User: The target is an acid phosphatase from Actinomycetes, and the binder is a 120-residue nanobody.

Target sequence: MPRLLPAALTALALIVPAPPATAAQTRKLPSESVWLADVHADMVGSRAFLADRVASAVAGERLAINLDIDNTSLATHYAPQQPVRVVRRFARFAHRHGVAVFFNTGRDDTEAAKMQRLLGKAGFPVDRVCTRHVDEDVVVSKQRCRQSFVDSGFTVVANVGNRSTDFVGSDYERAFRLPSYGNKLS

Starting nanobody: QVQLVESGGALVQPGGSLRLSCAASGRTSDIVTMRWYRQAPGKEREWVAYISVRSGRTLYEDSVKGRFTISRDDARNTVYLQMNSLKPEDTAVYYCAADLWENFIEISYWGQGTQVTVSS

Predicted complex (target, then binder):
């Protein structure tokens, strides 16, 4: 039998990144309803992923999700202090499955207690709120917080945020990237 | 409560080396990270380095990468900053900080600082 050996060209099947931040930076802000539809679309498959990941967890593994606050968990621009319902649904789903719900915000340490209270009032399960230290770079802060969660014995399985700074570095398995419309949405 | 005491600050010539220490006492079993910050005269305080207590993983501010090394002695609850190839722009008061989880939020404790001066 002749053996046809196709070249292993699939080694270049790169993970398709999200659109570059530069392109996103030129967009105008949409209406609230368009924004919520875009958020919903970017959260498609999040609960299915989490259910599968919980089912495959090794014995004794402690799972967590990492959530940004502003314009991710809370609708800070469009409806201040109100939950982003699809993200809250994801957080509540995580909680019901024994997955810790950790918040990771670029807001500084003076706001930590306020953020915990607002998230609780908005109906989120809140296991931790990690904030930026004063004069700390946001990129460093976001990575430091995730390292802190891993060092506490958790596996951070999902990372949900609307800014590129939320995803720089490591210590998360799956990204759910929400819209920022060219960083016009903080 | 956590108390932090820095030591090892000195006057040193450019190109020299110095090792700072930060000893932690009190509720040290709850510390998750330890950090070094610095503040130069007339400048804002800036982050320098941090270390994760459990994993030993480190992060560095870009201007000190490759010259400074943060490390930790678990048995003594002490963090160190080894500073090599020192430059005049490294002149600052160096502060140690420790981060703990208290309920749902992270709380930081700070030391008093130690002066490092790099000049001929």

What is the site like?

Expert: It includes a short target strand, R128 to C130, helical stretches at A112 to Q116 and V140 to S152, and loops around H133 and D171. Numbering is sequential along each chain, with no antibody scheme. All structures and binding outcomes here are computed predictions, not measurements.

User: Say we engineer W101D into the binder's CDR3. Gain, loss, or no real change in predicted binding?

Expert: The starting design has no reliable placement on the target, so W101 has no contacts to assign. The prediction is a loss, and W101 stays. The mutant cannot be placed either, so contacts do not explain the result.

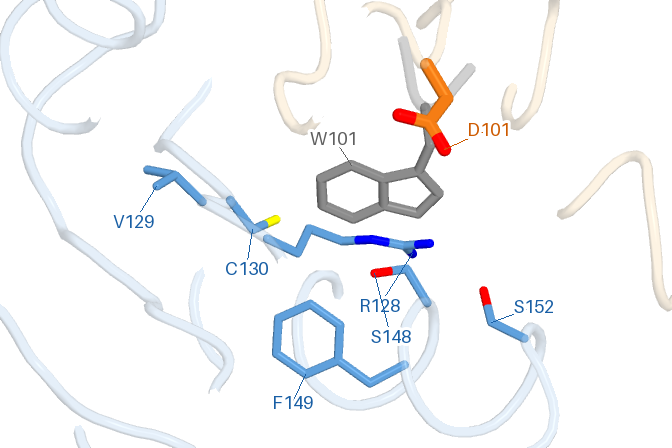
W101D, with the old side chain gray, the new one orange, and target residues including R128, V129, C130 and F149 blue. In every panel, a dashed line is a polar contact in that particular model; the text goes by what most predictions agree on, which may be fewer bonds.

User: Is I105L, also in CDR3, tolerated without loss of predicted affinity?

Expert: I105 likewise has no dependable contacts. The mutation is tolerated, and predicted affinity even improves greatly, making this the best design so far. The nanobody now takes a defined position, with L105 against target A112. Leucine branches farther from the backbone, which may fit better against this small helical residue.

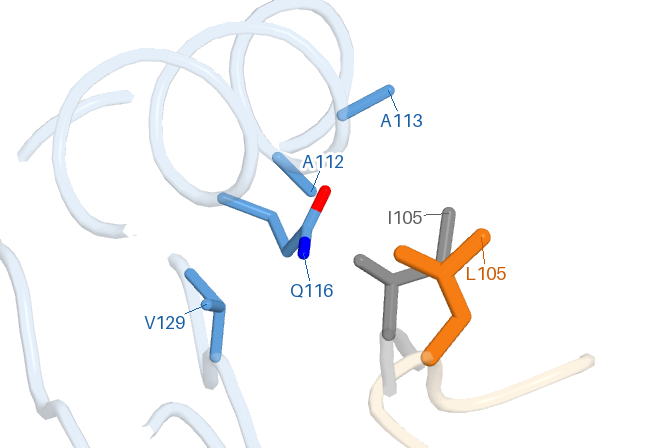
I105L beside target A112, A113, Q116 and V129.

User: True or false: compared with the best design so far, E106Y changes predicted binding very little.

Expert: E106, in CDR3, forms a salt bridge with target R144. False: predicted binding deteriorates sharply, so E106 stays. The mutant has no trustworthy placement, suggesting that the charge pair helps anchor the loop and a bulky neutral ring cannot replace it.

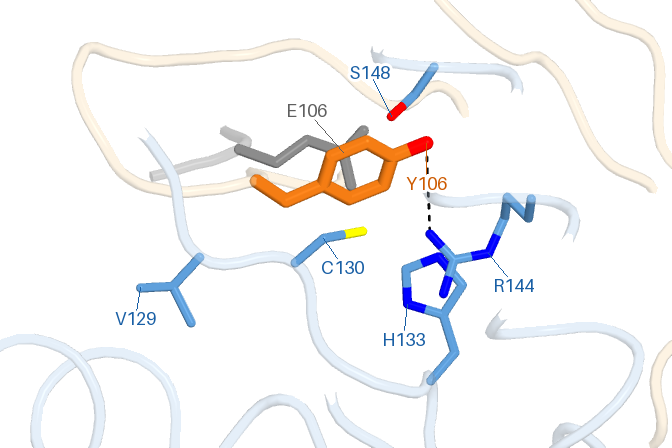
E106Y with target C130, H133, R144 and S148.

User: With E106H, which replaces the same partner of target R144, is the binder predicted to become less sticky?

Expert: Yes, it is modelled as less sticky, and glutamate is kept. H106 rests against target H133, and binder D99 gains a hydrogen bond to that residue. These contacts apparently do not repay the lost salt bridge. Both replacements point to a need for negative charge here.

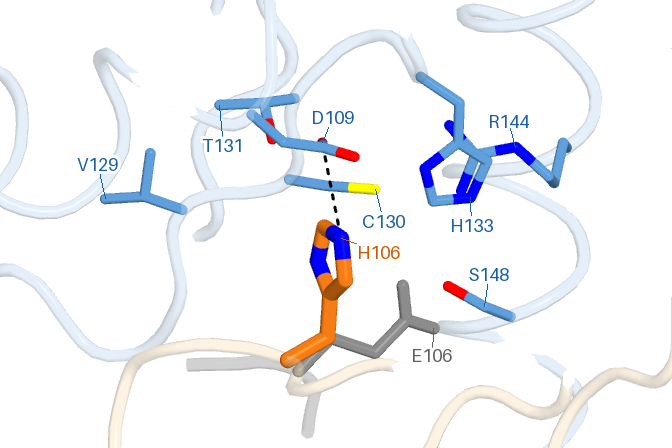
E106H with target D109, H133, R144 and S148.

User: Does R35T weaken or strengthen predicted binding?

Expert: R35, in CDR1, lies against target H133 and hydrogen-bonds to it. The mutation weakens predicted binding greatly and is dropped. The nanobody no longer settles reliably on the target, perhaps because threonine is too short to reach that loop.

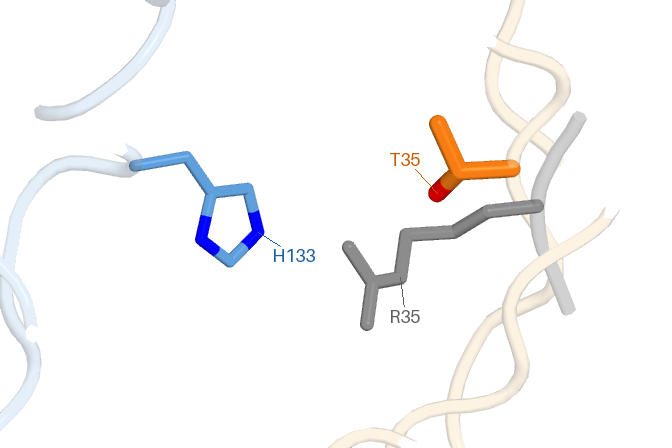
R35T and target H133.

User: How does R54N change predicted affinity?

Expert: R54, in CDR2, sits against target D151. The mutation probably lowers affinity, by this prediction, so R54 stays. N54 hydrogen-bonds to the backbone of D151, and binder Y50 gains a hydrogen bond to the backbone of target R144. A long, positive side chain beside the acidic D151 may be worth more than those bonds.

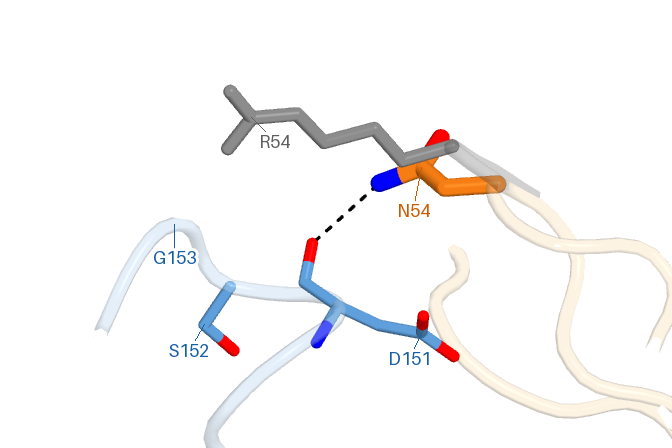
R54N near target D151, S152 and G153.

User: Say we put F104V into CDR3. Predicted gain, loss, or no real change?

Expert: F104 contacts target Q116 and D127, and its backbone hydrogen-bonds to that of target V129. A gain is predicted, and V104 is carried forward. Valine keeps those interactions and adds target R128, while binder L105 now also meets target A113. A compact side chain branched near the backbone favors an extended shape, which may help CDR3 lie along the target strand.

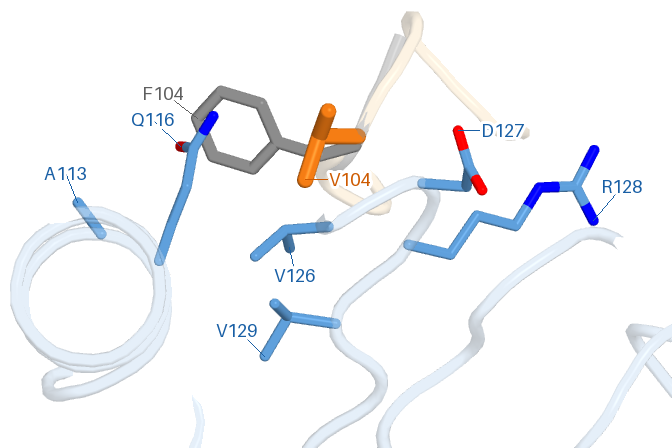
F104V among target A113, Q116, D127, R128 and V129.

User: Is N103G tolerated without loss of predicted affinity?

Expert: N103, in CDR3, only grazes target D127 and R128. Yes, and computed affinity even improves, so G103 joins the best design so far. Glycine makes the same marginal contacts, which leaves the gain unexplained. Its backbone freedom may let the loop turn more easily.

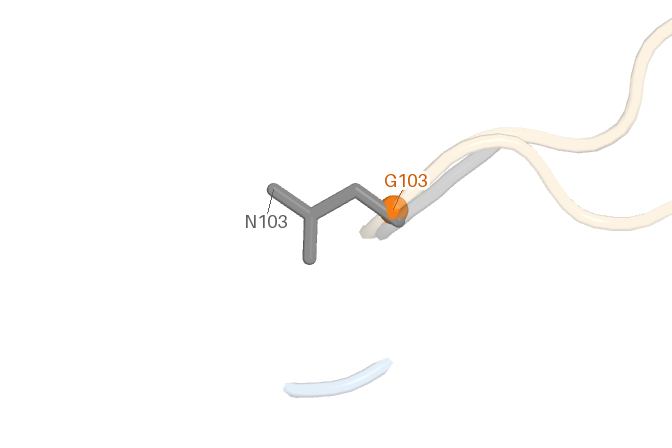
N103G, with no target residue close enough to be drawn.

User: True or false: V53I changes predicted binding very little.

Expert: V53, in CDR2, hydrogen-bonds through its backbone to target D151. True: predicted binding is about the same, and V53 stays. Isoleucine keeps that bond, which plausibly depends little on an extra side-chain carbon.

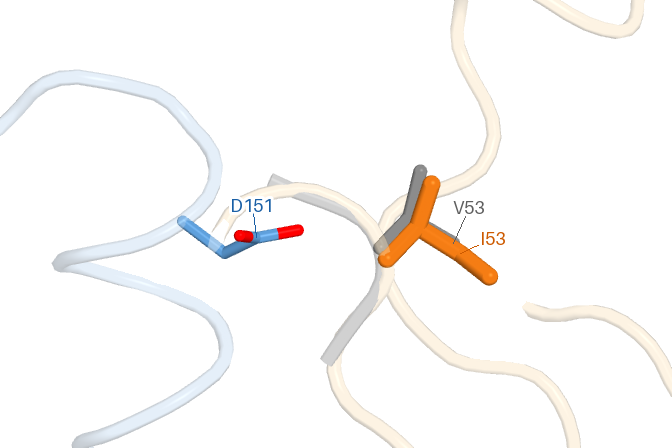
V53I beside target D151.

User: With V32L, is the binder expected to become less sticky?

Expert: V32, in CDR1, lightly brushes target S148, D151 and S152. Yes, the mutant is predicted to be less sticky and is set aside. Leucine makes the same faint contacts, while binder Y50 loses its hydrogen bond to target E136 and its packing against E136 and V140. Leucine's shape may shift the nanobody enough to loosen another part of the interface.

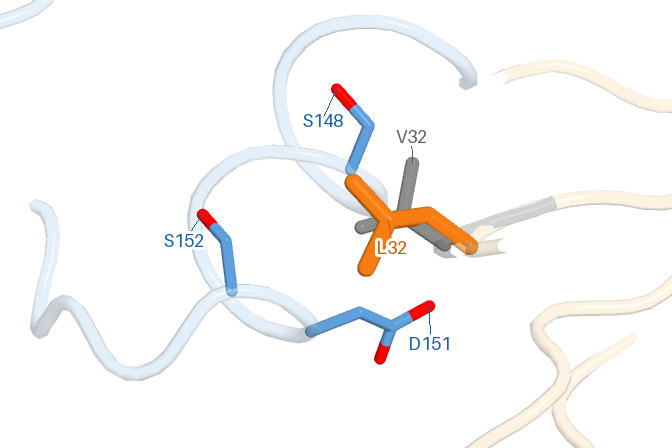
V32L facing target S148, D151 and S152.

User: Does S55N weaken or strengthen predicted binding?

Expert: S55, in CDR2, hydrogen-bonds to target D151 through both backbone and side chain. Predicted binding holds steady with the mutation, and S55 stays. N55 keeps a hydrogen bond to D151 and presses against it, but the backbone bond goes, as does the bond from binder S52 to target Q147. The changes may roughly cancel.

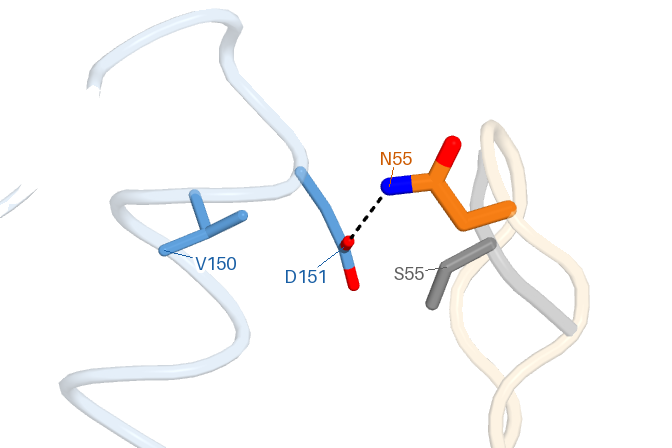
S55N with target V150 and D151.

User: How does V104I change predicted affinity?

Expert: In the best design so far, V104 nestles against target Q116, V126, D127 and R128, with its backbone bonded to V129. Predicted affinity is probably unchanged, so valine remains. Isoleucine makes the same contacts and also branches near the backbone, so it seems to suit the strand equally well.

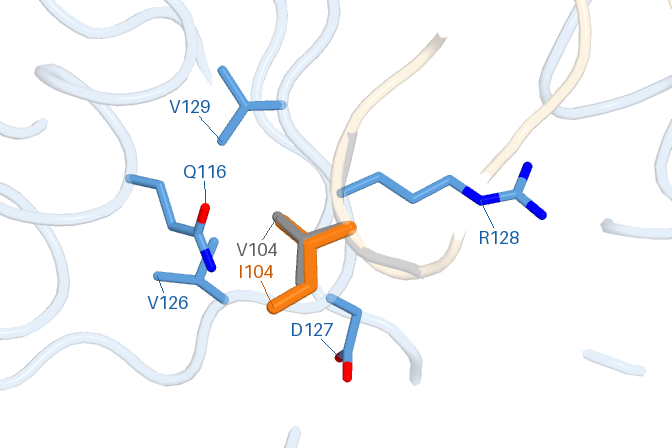
V104I among target Q116, V126, D127, R128 and V129.

User: Say we engineer S52G into CDR2. Predicted gain, loss, or no real change?

Expert: S52 hydrogen-bonds to target Q147. The prediction is a gain, and G52 is carried forward. Glycine gives up that bond and only skims target D151, but binder R57 gains a hydrogen bond to target S170. Removing the side chain may let CDR2 settle more favorably.

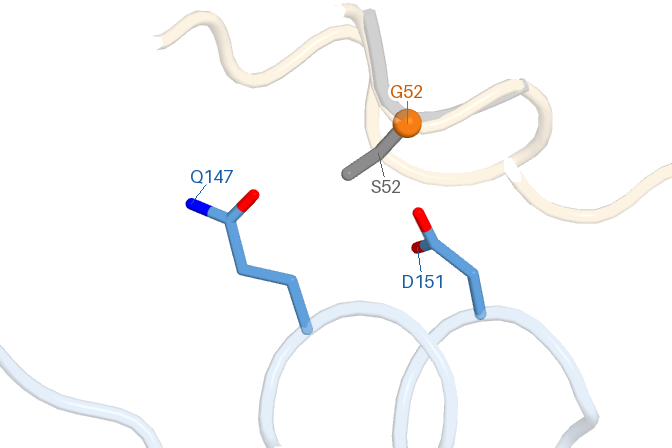
S52G near target Q147 and D151.

User: Is S108H tolerated without loss of predicted affinity?

Expert: S108, in CDR3, has only glancing contact with target H133. Yes, it is tolerated with predicted affinity unchanged, and S108 stays. Histidine reaches target D109, a contact at the rim of the site that apparently adds little.

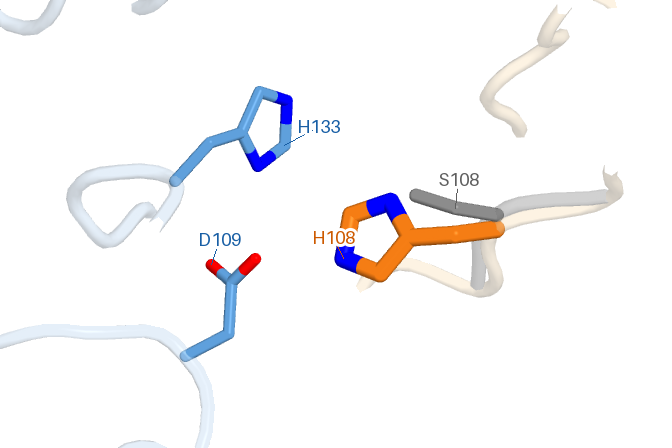
S108H with target D109 and H133.

User: True or false: V32I changes predicted binding very little.

Expert: V32 now rests against target D151 and S152. True: the prediction is about the same, and V32 stays. Isoleucine adds contact with target S148, while binder R57 loses its bond to target S170, perhaps an even trade. Unlike leucine, isoleucine shares valine's branching, which may explain the tolerance, although the two mutants come from different backgrounds.

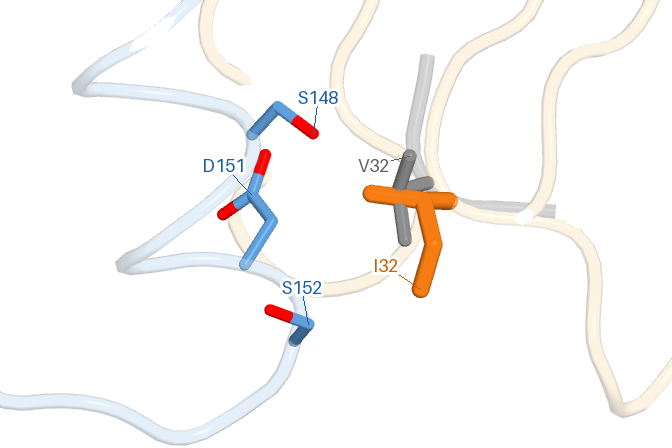
V32I facing target S148, D151 and S152.

User: Which design comes out best overall?

Expert: It is S52G+N103G+F104V+I105L, predicted to bind far better than the start, with a confidently modelled interface.

Final sequence: QVQLVESGGALVQPGGSLRLSCAASGRTSDIVTMRWYRQAPGKEREWVAYIGVRSGRTLYEDSVKGRFTISRDDARNTVYLQMNSLKPEDTAVYYCAADLWEGVLEISYWGQGTQVTVSS

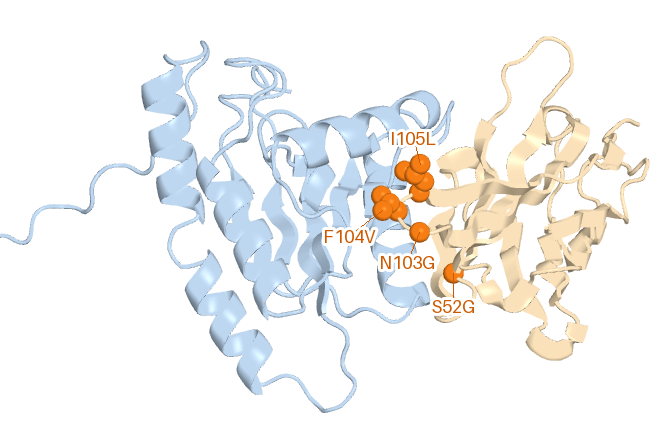
The whole final complex, with the target pale blue, the binder pale orange, and side chains that differ from the start as orange spheres.

User: What does this target want from a binder?

Expert: The predictions favor a CDR3 that pairs its backbone with target V129 and offers well-shaped hydrophobic side chains. That means valine or isoleucine at 104, leucine at 105 against target A112 and A113, and W101, which in the final complex lies against target R128, V129, C130 and F149. They also favor negative E106 opposite target R144 and long R35 against target H133, which binder D99 hydrogen-bonds to as well.

In CDR2, positive R54 and polar S55 engage target D151. Binder R57 forms a salt bridge with target D171, Y50 bonds to target E136, and binder W47, Y50 and L59 cover the target helix from V140 to R144, though no mutant probes these positions. Glycine is favored at 52 and 103, possibly for loop flexibility.

The predictions argue against removing the charge at 106, shortening R35 or R54, or placing aspartate at 101 or leucine at 32. An extra contact alone is a poor guide, since the larger side chains of S108H and V32I each reach a target residue more closely without improving predicted binding.